A tyrosine, its ring presented by a strand next to an arginine-bearing loop, marked the binding site on the large subunit of exodeoxyribonuclease VII from Lactobacillales.

Target sequence: MEYLTVSALTKYIKRKFDADPYLEKVFLTGEISNFRLRPNHQYFSIKDDQAKISAVMFKNAFRKLNFQPEEGMKVMVVGRISIYETTGNYQIYIDQMEPDGIGALYQAYEQLKKNVRK

Starting minibinder, 91 residues: GEINFISKEEAIEKLQFYISVFEPGIDEGVTLEDVVDVLEDVQYEDDNGKKYTKEDLTKIVEDYLKENGKSEDSNKDLIDALKGLLEFVKQ

This is the structural model for those sequences.
């Protein structure tokens, strides 16, 4: 019986991911977690009650946002899934991000409060 | 305020993650500032209770660059320095 090496298995899995057009442009909703503002590229997570995925948003995509992402904010993202072959980890590389419905409503509410008060 | 020190094992995992982002992202422009920033997330306490702060980790990276690199702004040298730090943490 022949056993696969870890690298052979990882390469096979990466080929499956790269060949799947759905993973080239994924529409994902979830909650931002493990977020802090970075100098250029952003690294954080998108989660729900069951699962979490690592997320990367490179500088050029991030600078196009019209809102400030925050820890705990619900968002809708568009991006691609890729596996880093050396570690077998996969991430979503986000091209677009918007506040989710409830999150967007909450942001609008908080902005309205600030503008009306003082 | 307070520095949250993680375990040695978690620091290894986080360093592996950041290398996994920076290495394929060489053409996206990784800088020393980006490297130093992520060291805040890997401040750890080793098995003997010794704590390594962002400043301690930054010095290790900078010492590596001084001894092995020709320019602190070289993407390859920065990634190699992070890999060197990873090996330091693993020992």
């Amino acid at each position: 019986m022949e056993y696969l090496t870890v690298s052979a298995l990882t390469k096979y899995i990466k080929r499956k991911f790269d060949a799947d057009p759905y993973l080239e442009k994924v529409f994902l909703t979830g909650e931002i977690s493990n977020f802090r503002l970075r100098p250029n590229h952003q690294y954080f997570s998108i989660k729900d009650d069951q699962a979490k995925i690592s997320a990367v948003m490179f500088k050029n995509a991030f600078r196009k946002l019209n809102f400030q992402p925050e820890e705990g904010m619900k968002v809708m993202v568009v991006g691609r899934i890729s596996i880093y072959e050396t570690t077998g980890n996969y991430q979503i590389y986000i091209d677009q991000m918007e506040p989710d419905g409830i999150g967007a409503l909450y942001q609008a509410y908080e902005q309205l409060k600030k503008n009306v008060r003082k | 305020g307070e520095i949250n020190f993680i375990s040695k094992e978690e620091a290894i995992e986080k360093l592996q993650f950041y290398i996994s982002v920076f290495e394929p992202g060489i053409d996206e422009g990784v800088t020393l500032e980006d490297v130093v920033d992520v060291l805040e997330d890997v401040q750890y306490e080793d098995d003997n209770g010794k704590k390594y702060t962002k400043e301690d980790l930054t010095k290790i990276v900078e010492d590596y660059l001084k001894e092995n690199g020709k320019s602190e702004d070289s993407n390859k040298d920065l990634i190699d320095a992070l890999k060197g730090l990873l090996e330091f943490v693993k020992q």

Helix 1 of the binder lay across this tyrosine, Y43, and the neighboring target strands, while helix 2 faced the target loop carrying R36 and R38. Nothing was tested at the bench: all structures and binding effects were computed. Each step made replacements in the template, the best design up to that point.

## Step 1: Positions 18 and 20

Y18F/S20E gave a better predicted binder, which became the template. In helix 1, F18 stayed against target Y43 but lacked the hydroxyl for a hydrogen bond to target R38, against which binder D37 now settled. E20 kept the contact with target Y84 and lost serine's bond to target Q91. Neither replacement could be credited alone.

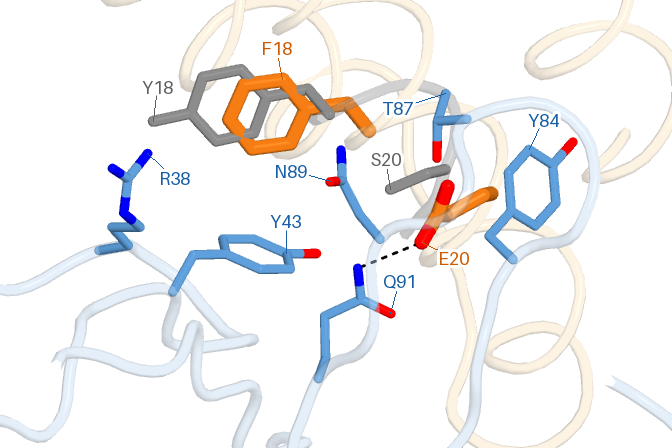
Y18F/S20E near target R38, Y43, Y84 and Q91, with old side chains gray, new ones orange and target residues blue. Each close-up shows one of several predicted models, with close polar atoms joined by dashes; the text goes by what most predictions agree on, which may be fewer bonds.

## Step 2: Position 24

P24I was computed to be favorable and was carried forward. Proline had only grazed target Y93, whereas isoleucine rested against target F58 and Y93. A larger nonpolar side chain plausibly suited these rings, and removing proline may also have steadied helix 1.

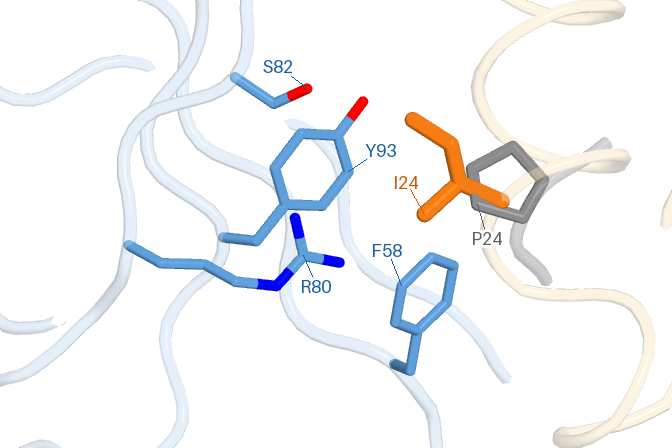
P24I beside target F58 and Y93.

## Step 3: Positions 5, 22, 75 and 90

Predicted binding was stronger with F5Y/F22W/N75T/K90Q, and all four entered the template. Only position 22 touched the target steadily, exchanging contact with H41 for a hydrogen bond to Y43; binder F17 also gained contact with that tyrosine. Tryptophan's ring NH offered a possible explanation, but W22 was not tested alone.

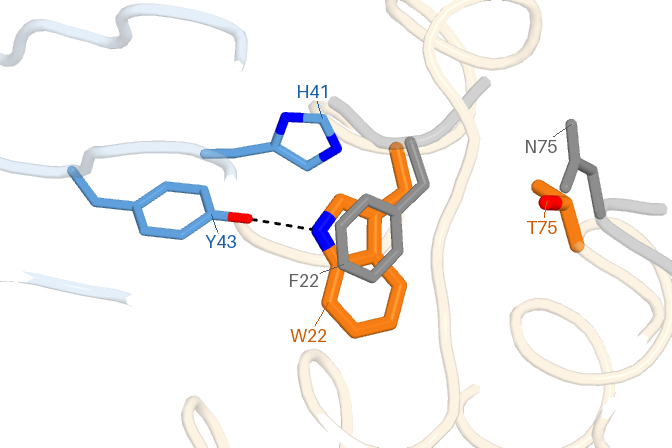
F22W and N75T, shown with target H41 and Y43.

## Step 4: Position 22

W22E made a far poorer predicted binder and was discarded. Glutamate lost the hydrogen bond to target Y43, and the backbone of binder G29 lost its bond to target H41. A charged, flexible side chain was probably a poor substitute for a ring beside these aromatic residues.

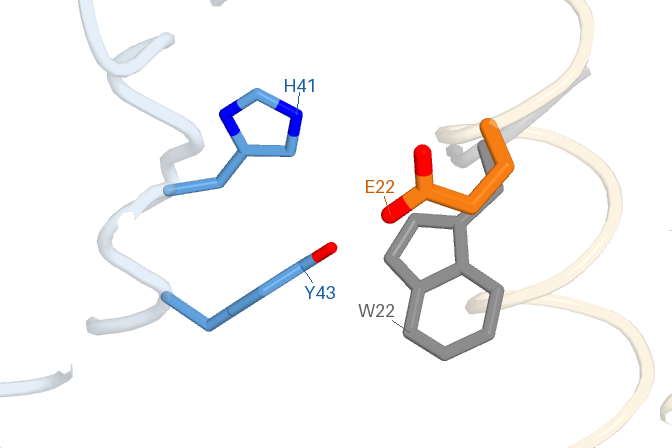
W22E beside target H41 and Y43.

## Step 5: Positions 34 and 41

D34E/D41E left predicted binding about the same, so the template stood. In helix 2, E34 still bonded to target N40 and also reached target P39 and the H41 backbone. E41 preserved the salt bridges to target R36 and R38. The longer acids fitted without evident benefit.

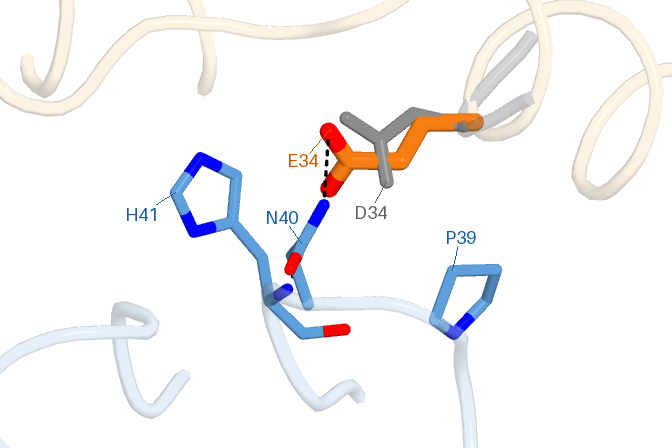
D34E beside target P39, N40 and H41.

## Step 6: Positions 22 and 24

W22F/I24A was computed to be roughly neutral and was not kept. F22 leaned on target Y43 in place of the hydrogen bond, and A24 still reached target Y93. Unless their effects offset each other, neither tryptophan's NH nor isoleucine's bulk was essential.

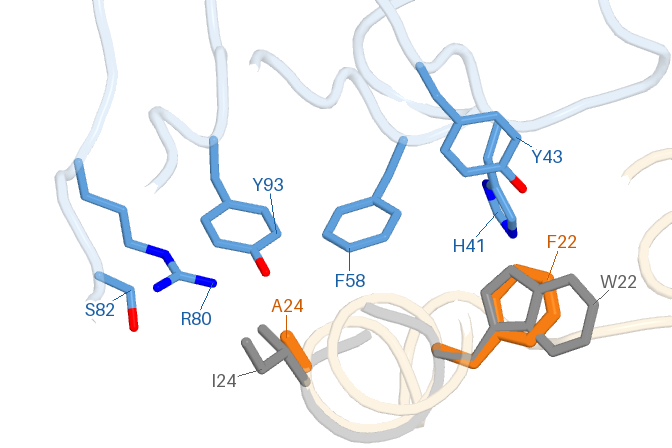
W22F/I24A near target H41, Y43, F58 and Y93.

## Step 7: Position 40

E40D made little predicted difference, and the template remained. Both acids merely brushed target R36 from helix 2, so shortening the side chain had little to disturb.

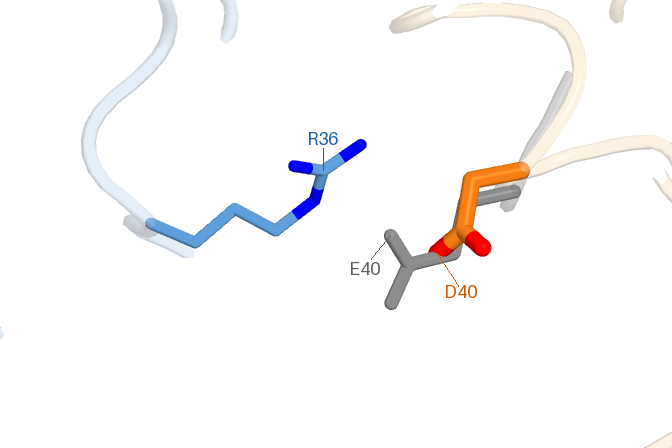
E40D near target R36.

## Step 8: Position 23

With E23R, predicted binding was essentially unchanged, and E23 stayed. The hydrogen bond from helix 1 to target Y84 disappeared, and arginine found no lasting partner. That bond apparently contributed little.

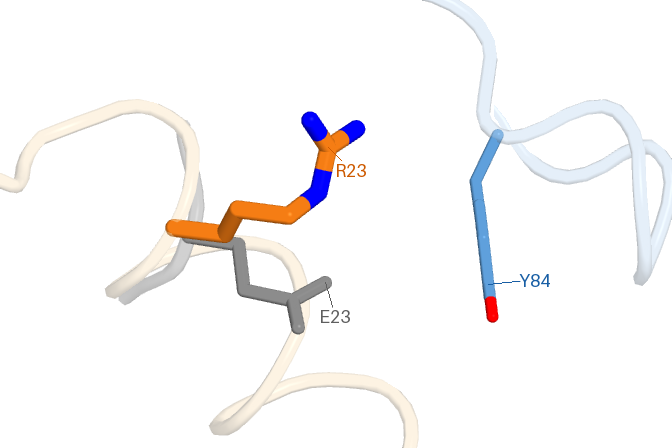
E23R near target Y84.

## Step 9: Positions 30, 33, 37 and 38

V30A/E33S/D37V/V38L was computed to be highly unfavorable and was dropped. V37 could not form aspartate's salt bridges to target R36 and R38, and L38 scarcely met target Y43, where valine had rested. S33 left target P39, and A30, in a loop, lost a faint contact with target H41. The loosened hold of helix 2 probably mattered, although no single cause was isolated.

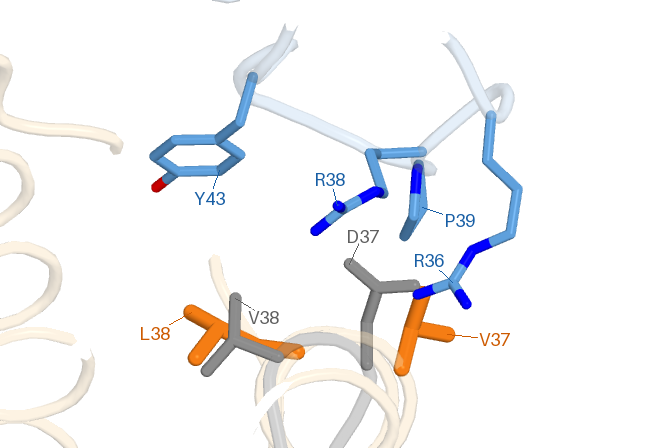
D37V and V38L among target R36, R38, P39 and Y43.

## Step 10: Position 34

D34G yielded a comparable predicted binder and was not adopted. Glycine gave up the hydrogen bond and close contact with target N40. These seemed dispensable, though new contacts between helix 1 and target Y84 and T87 may have compensated.

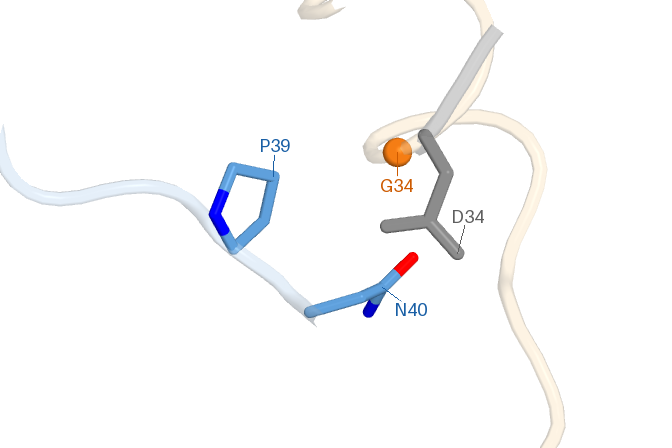
D34G beside target P39 and N40.

## Step 11: Positions 21, 23, 24 and 33

Predicted binding was weaker after V21A/E23D/I24L/E33F, so the template held. Valine had nestled against target V56 and F58, which alanine hardly reached. D23 and F33 lost their respective contacts with target Y84 and P39, while L24 stayed on target Y93. An underfilled hydrophobic patch at position 21 was one plausible cause.

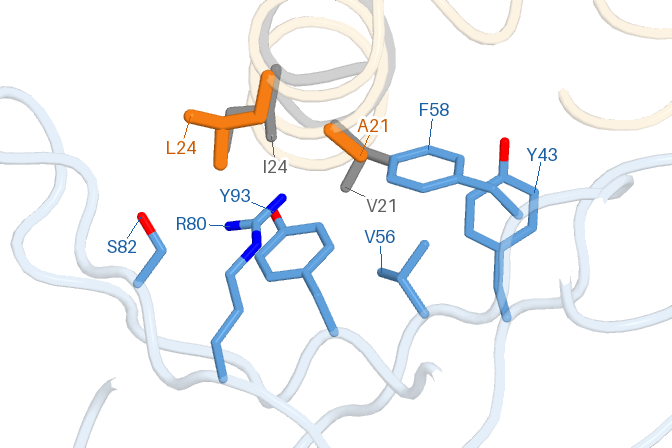
V21A and I24L near target Y43, V56, F58 and Y93.

## Step 12: Position 23

E23A had no appreciable computed effect and was set aside. Like arginine, alanine removed the hydrogen bond to target Y84, again suggesting that this bond was optional.

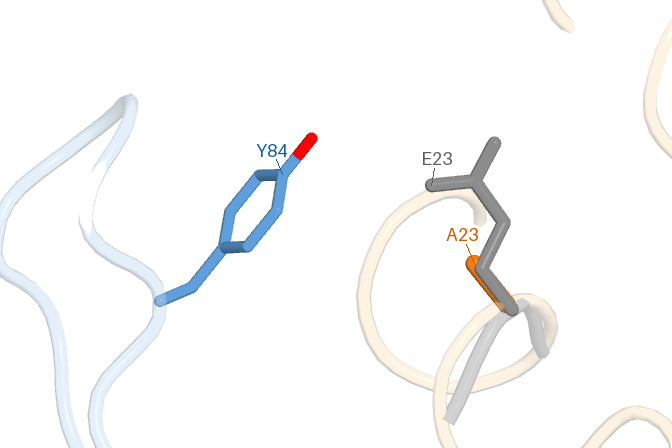
E23A near target Y84.

## Step 13: Position 37

D37N roughly matched the template in predicted binding and did not displace it. The salt bridges vanished, but asparagine hydrogen-bonded to target R38, kept its backbone bond to target R36 and stayed against target P39. A neutral polar group seemed sufficient here, at least with binder D41 still charged.

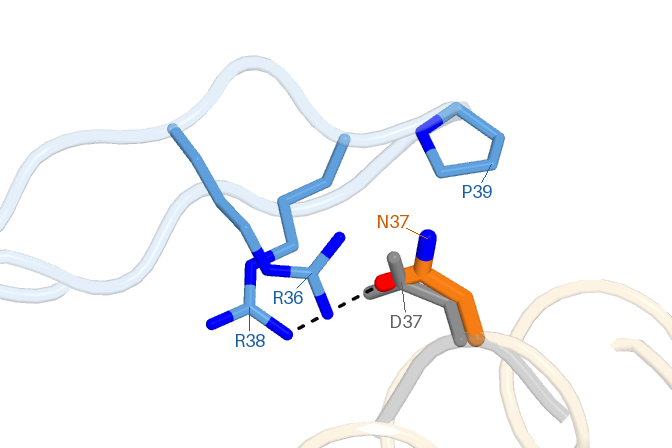
D37N beside target R36, R38 and P39.

## Step 14: Position 21

V21W was a poorer predicted binder and was rejected. Tryptophan touched target Y43, V56 and Y93 but left F58. Binder F17 and V38 both lost contact with target Y43, and F17 also left target Q91, suggesting that the large ring crowded out its neighbors.

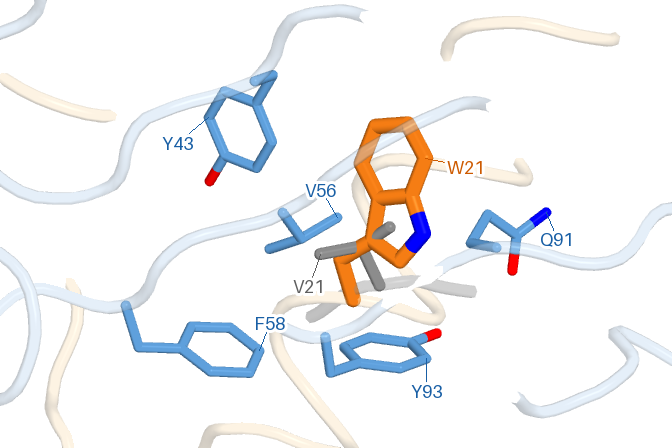
V21W among target Y43, V56, F58, Q91 and Y93.

## Step 15: Positions 21, 24, 28 and 33

V21N/I24V/E28S/E33M greatly weakened predicted binding and was not retained. N21 traded nonpolar contact with target V56 and F58 for hydrogen bonds to target Q91 and Y93. At the end of helix 1, S28 kept a backbone bond to target K59 but lost glutamate's contacts with target F58 and N60. V24 and M33 kept their partners, making positions 21 and 28 the likelier causes.

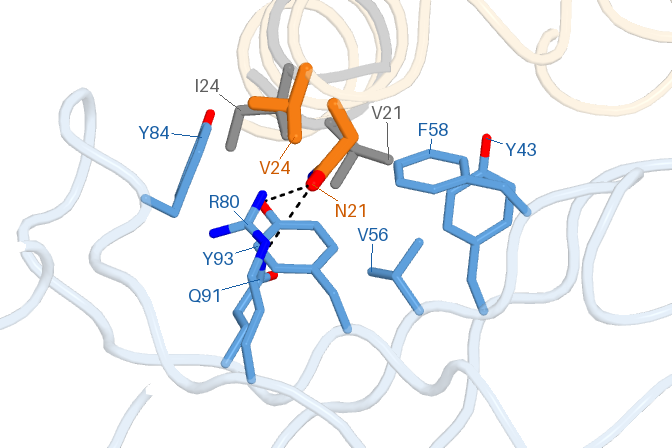
V21N and I24V near target V56, F58, Q91 and Y93.

## Step 16: Positions 20 and 41

E20T/D41Y was computed to be unfavorable, leaving the template in place. T20 remained against target Y84 but lost the hydrogen bond that E20 made to target T87 in the template. Y41 bonded to target R38 but could form no salt bridges, and binder D37 let go of target R36. Binder E40 now paired with both arginines, apparently without making up the loss.

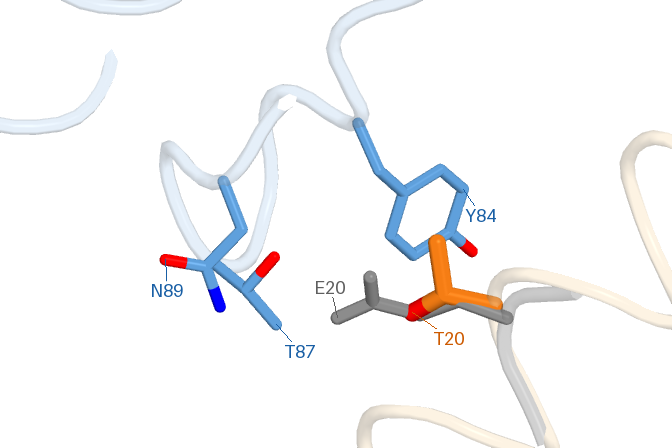
E20T near target Y84, T87 and N89.

## Step 17: Position 21

Predicted binding was weaker with V21L, and valine stayed. Like tryptophan, leucine kept target V56, gained Y43 and Y93, and left F58, while binder F17 and V38 came away from target Y43. Even a modest increase in size appeared to disrupt the surrounding fit.

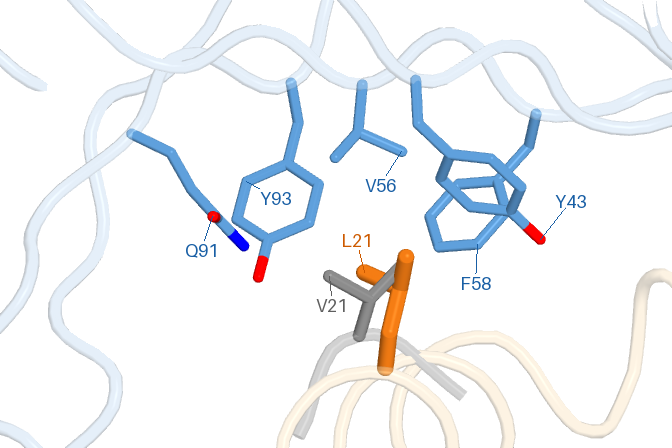
V21L among target Y43, V56, F58 and Y93.

## Step 18: Positions 20, 21, 37 and 38

E20L/V21G/D37V/V38A produced a much poorer predicted binder and was discarded. G21 lost the close fit against target V56 and F58, and A38 fell short of target Y43. V37 forfeited the salt bridges to the target arginines, and L20 the hydrogen bond to target T87. Nonpolar and polar losses came together, so their shares could not be separated.

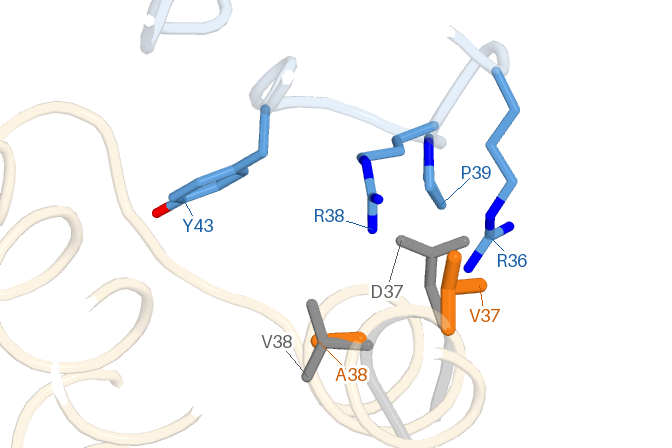
D37V and V38A among target R36, R38, P39 and Y43.

## Step 19: Positions 16, 17, 23 and 41

Q16Y/F17Y/E23F/D41G was computed to be strongly unfavorable and was rejected. In the template, Q16 had skimmed target T87, F17 had lain against target Y43 and Q91, E23 had bonded to target Y84, and D41 had paired with target R36 and R38. The variant could not be placed reliably on the target, so no new contacts were available to explain the result.

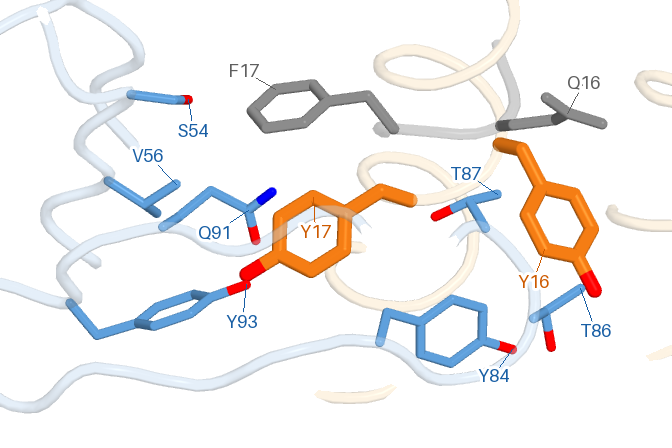
Q16Y and F17Y, with the variant laid onto the template's pose, near target S54, Y84, T87 and Q91.

## What the target favored

The best design was the template from step 3, carrying F5Y/Y18F/S20E/F22W/P24I/N75T/K90Q. It was a far better predicted binder than the start, and its interface was modelled with confidence.

Final sequence: GEINYISKEEAIEKLQFFIEVWEIGIDEGVTLEDVVDVLEDVQYEDDNGKKYTKEDLTKIVEDYLKENGKSEDSTKDLIDALKGLLEFVQQ

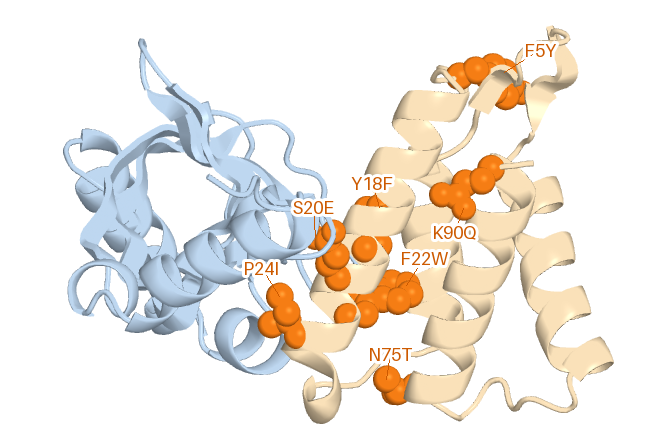
The final complex, with the target pale blue, the binder pale orange and side chains that differ from the start as orange spheres.

The predictions favored a hydrophobic face of binder F17, F18, W22 and V38 around target Y43, with I24 on target Y93. Binder position 21 was best served by valine against target V56 and F58: larger residues were unfavorable, as were smaller or polar ones, though these were tried only in combinations. Position 22 accepted tryptophan or phenylalanine but not glutamate, and position 24 did better with isoleucine than with proline.

Around that face, the predictions favored aspartate or asparagine at binder position 37 and an acid at 41, facing target R36 and R38, along with E28 against target F58 and N60. Variants that removed these groups fared poorly, although each carried other replacements. Binder positions 23, 34 and 40 tolerated the changes tried. The main things to avoid were added bulk at 21, an acid at 22, and stripping helix 2 of its polar partners for the target's arginines.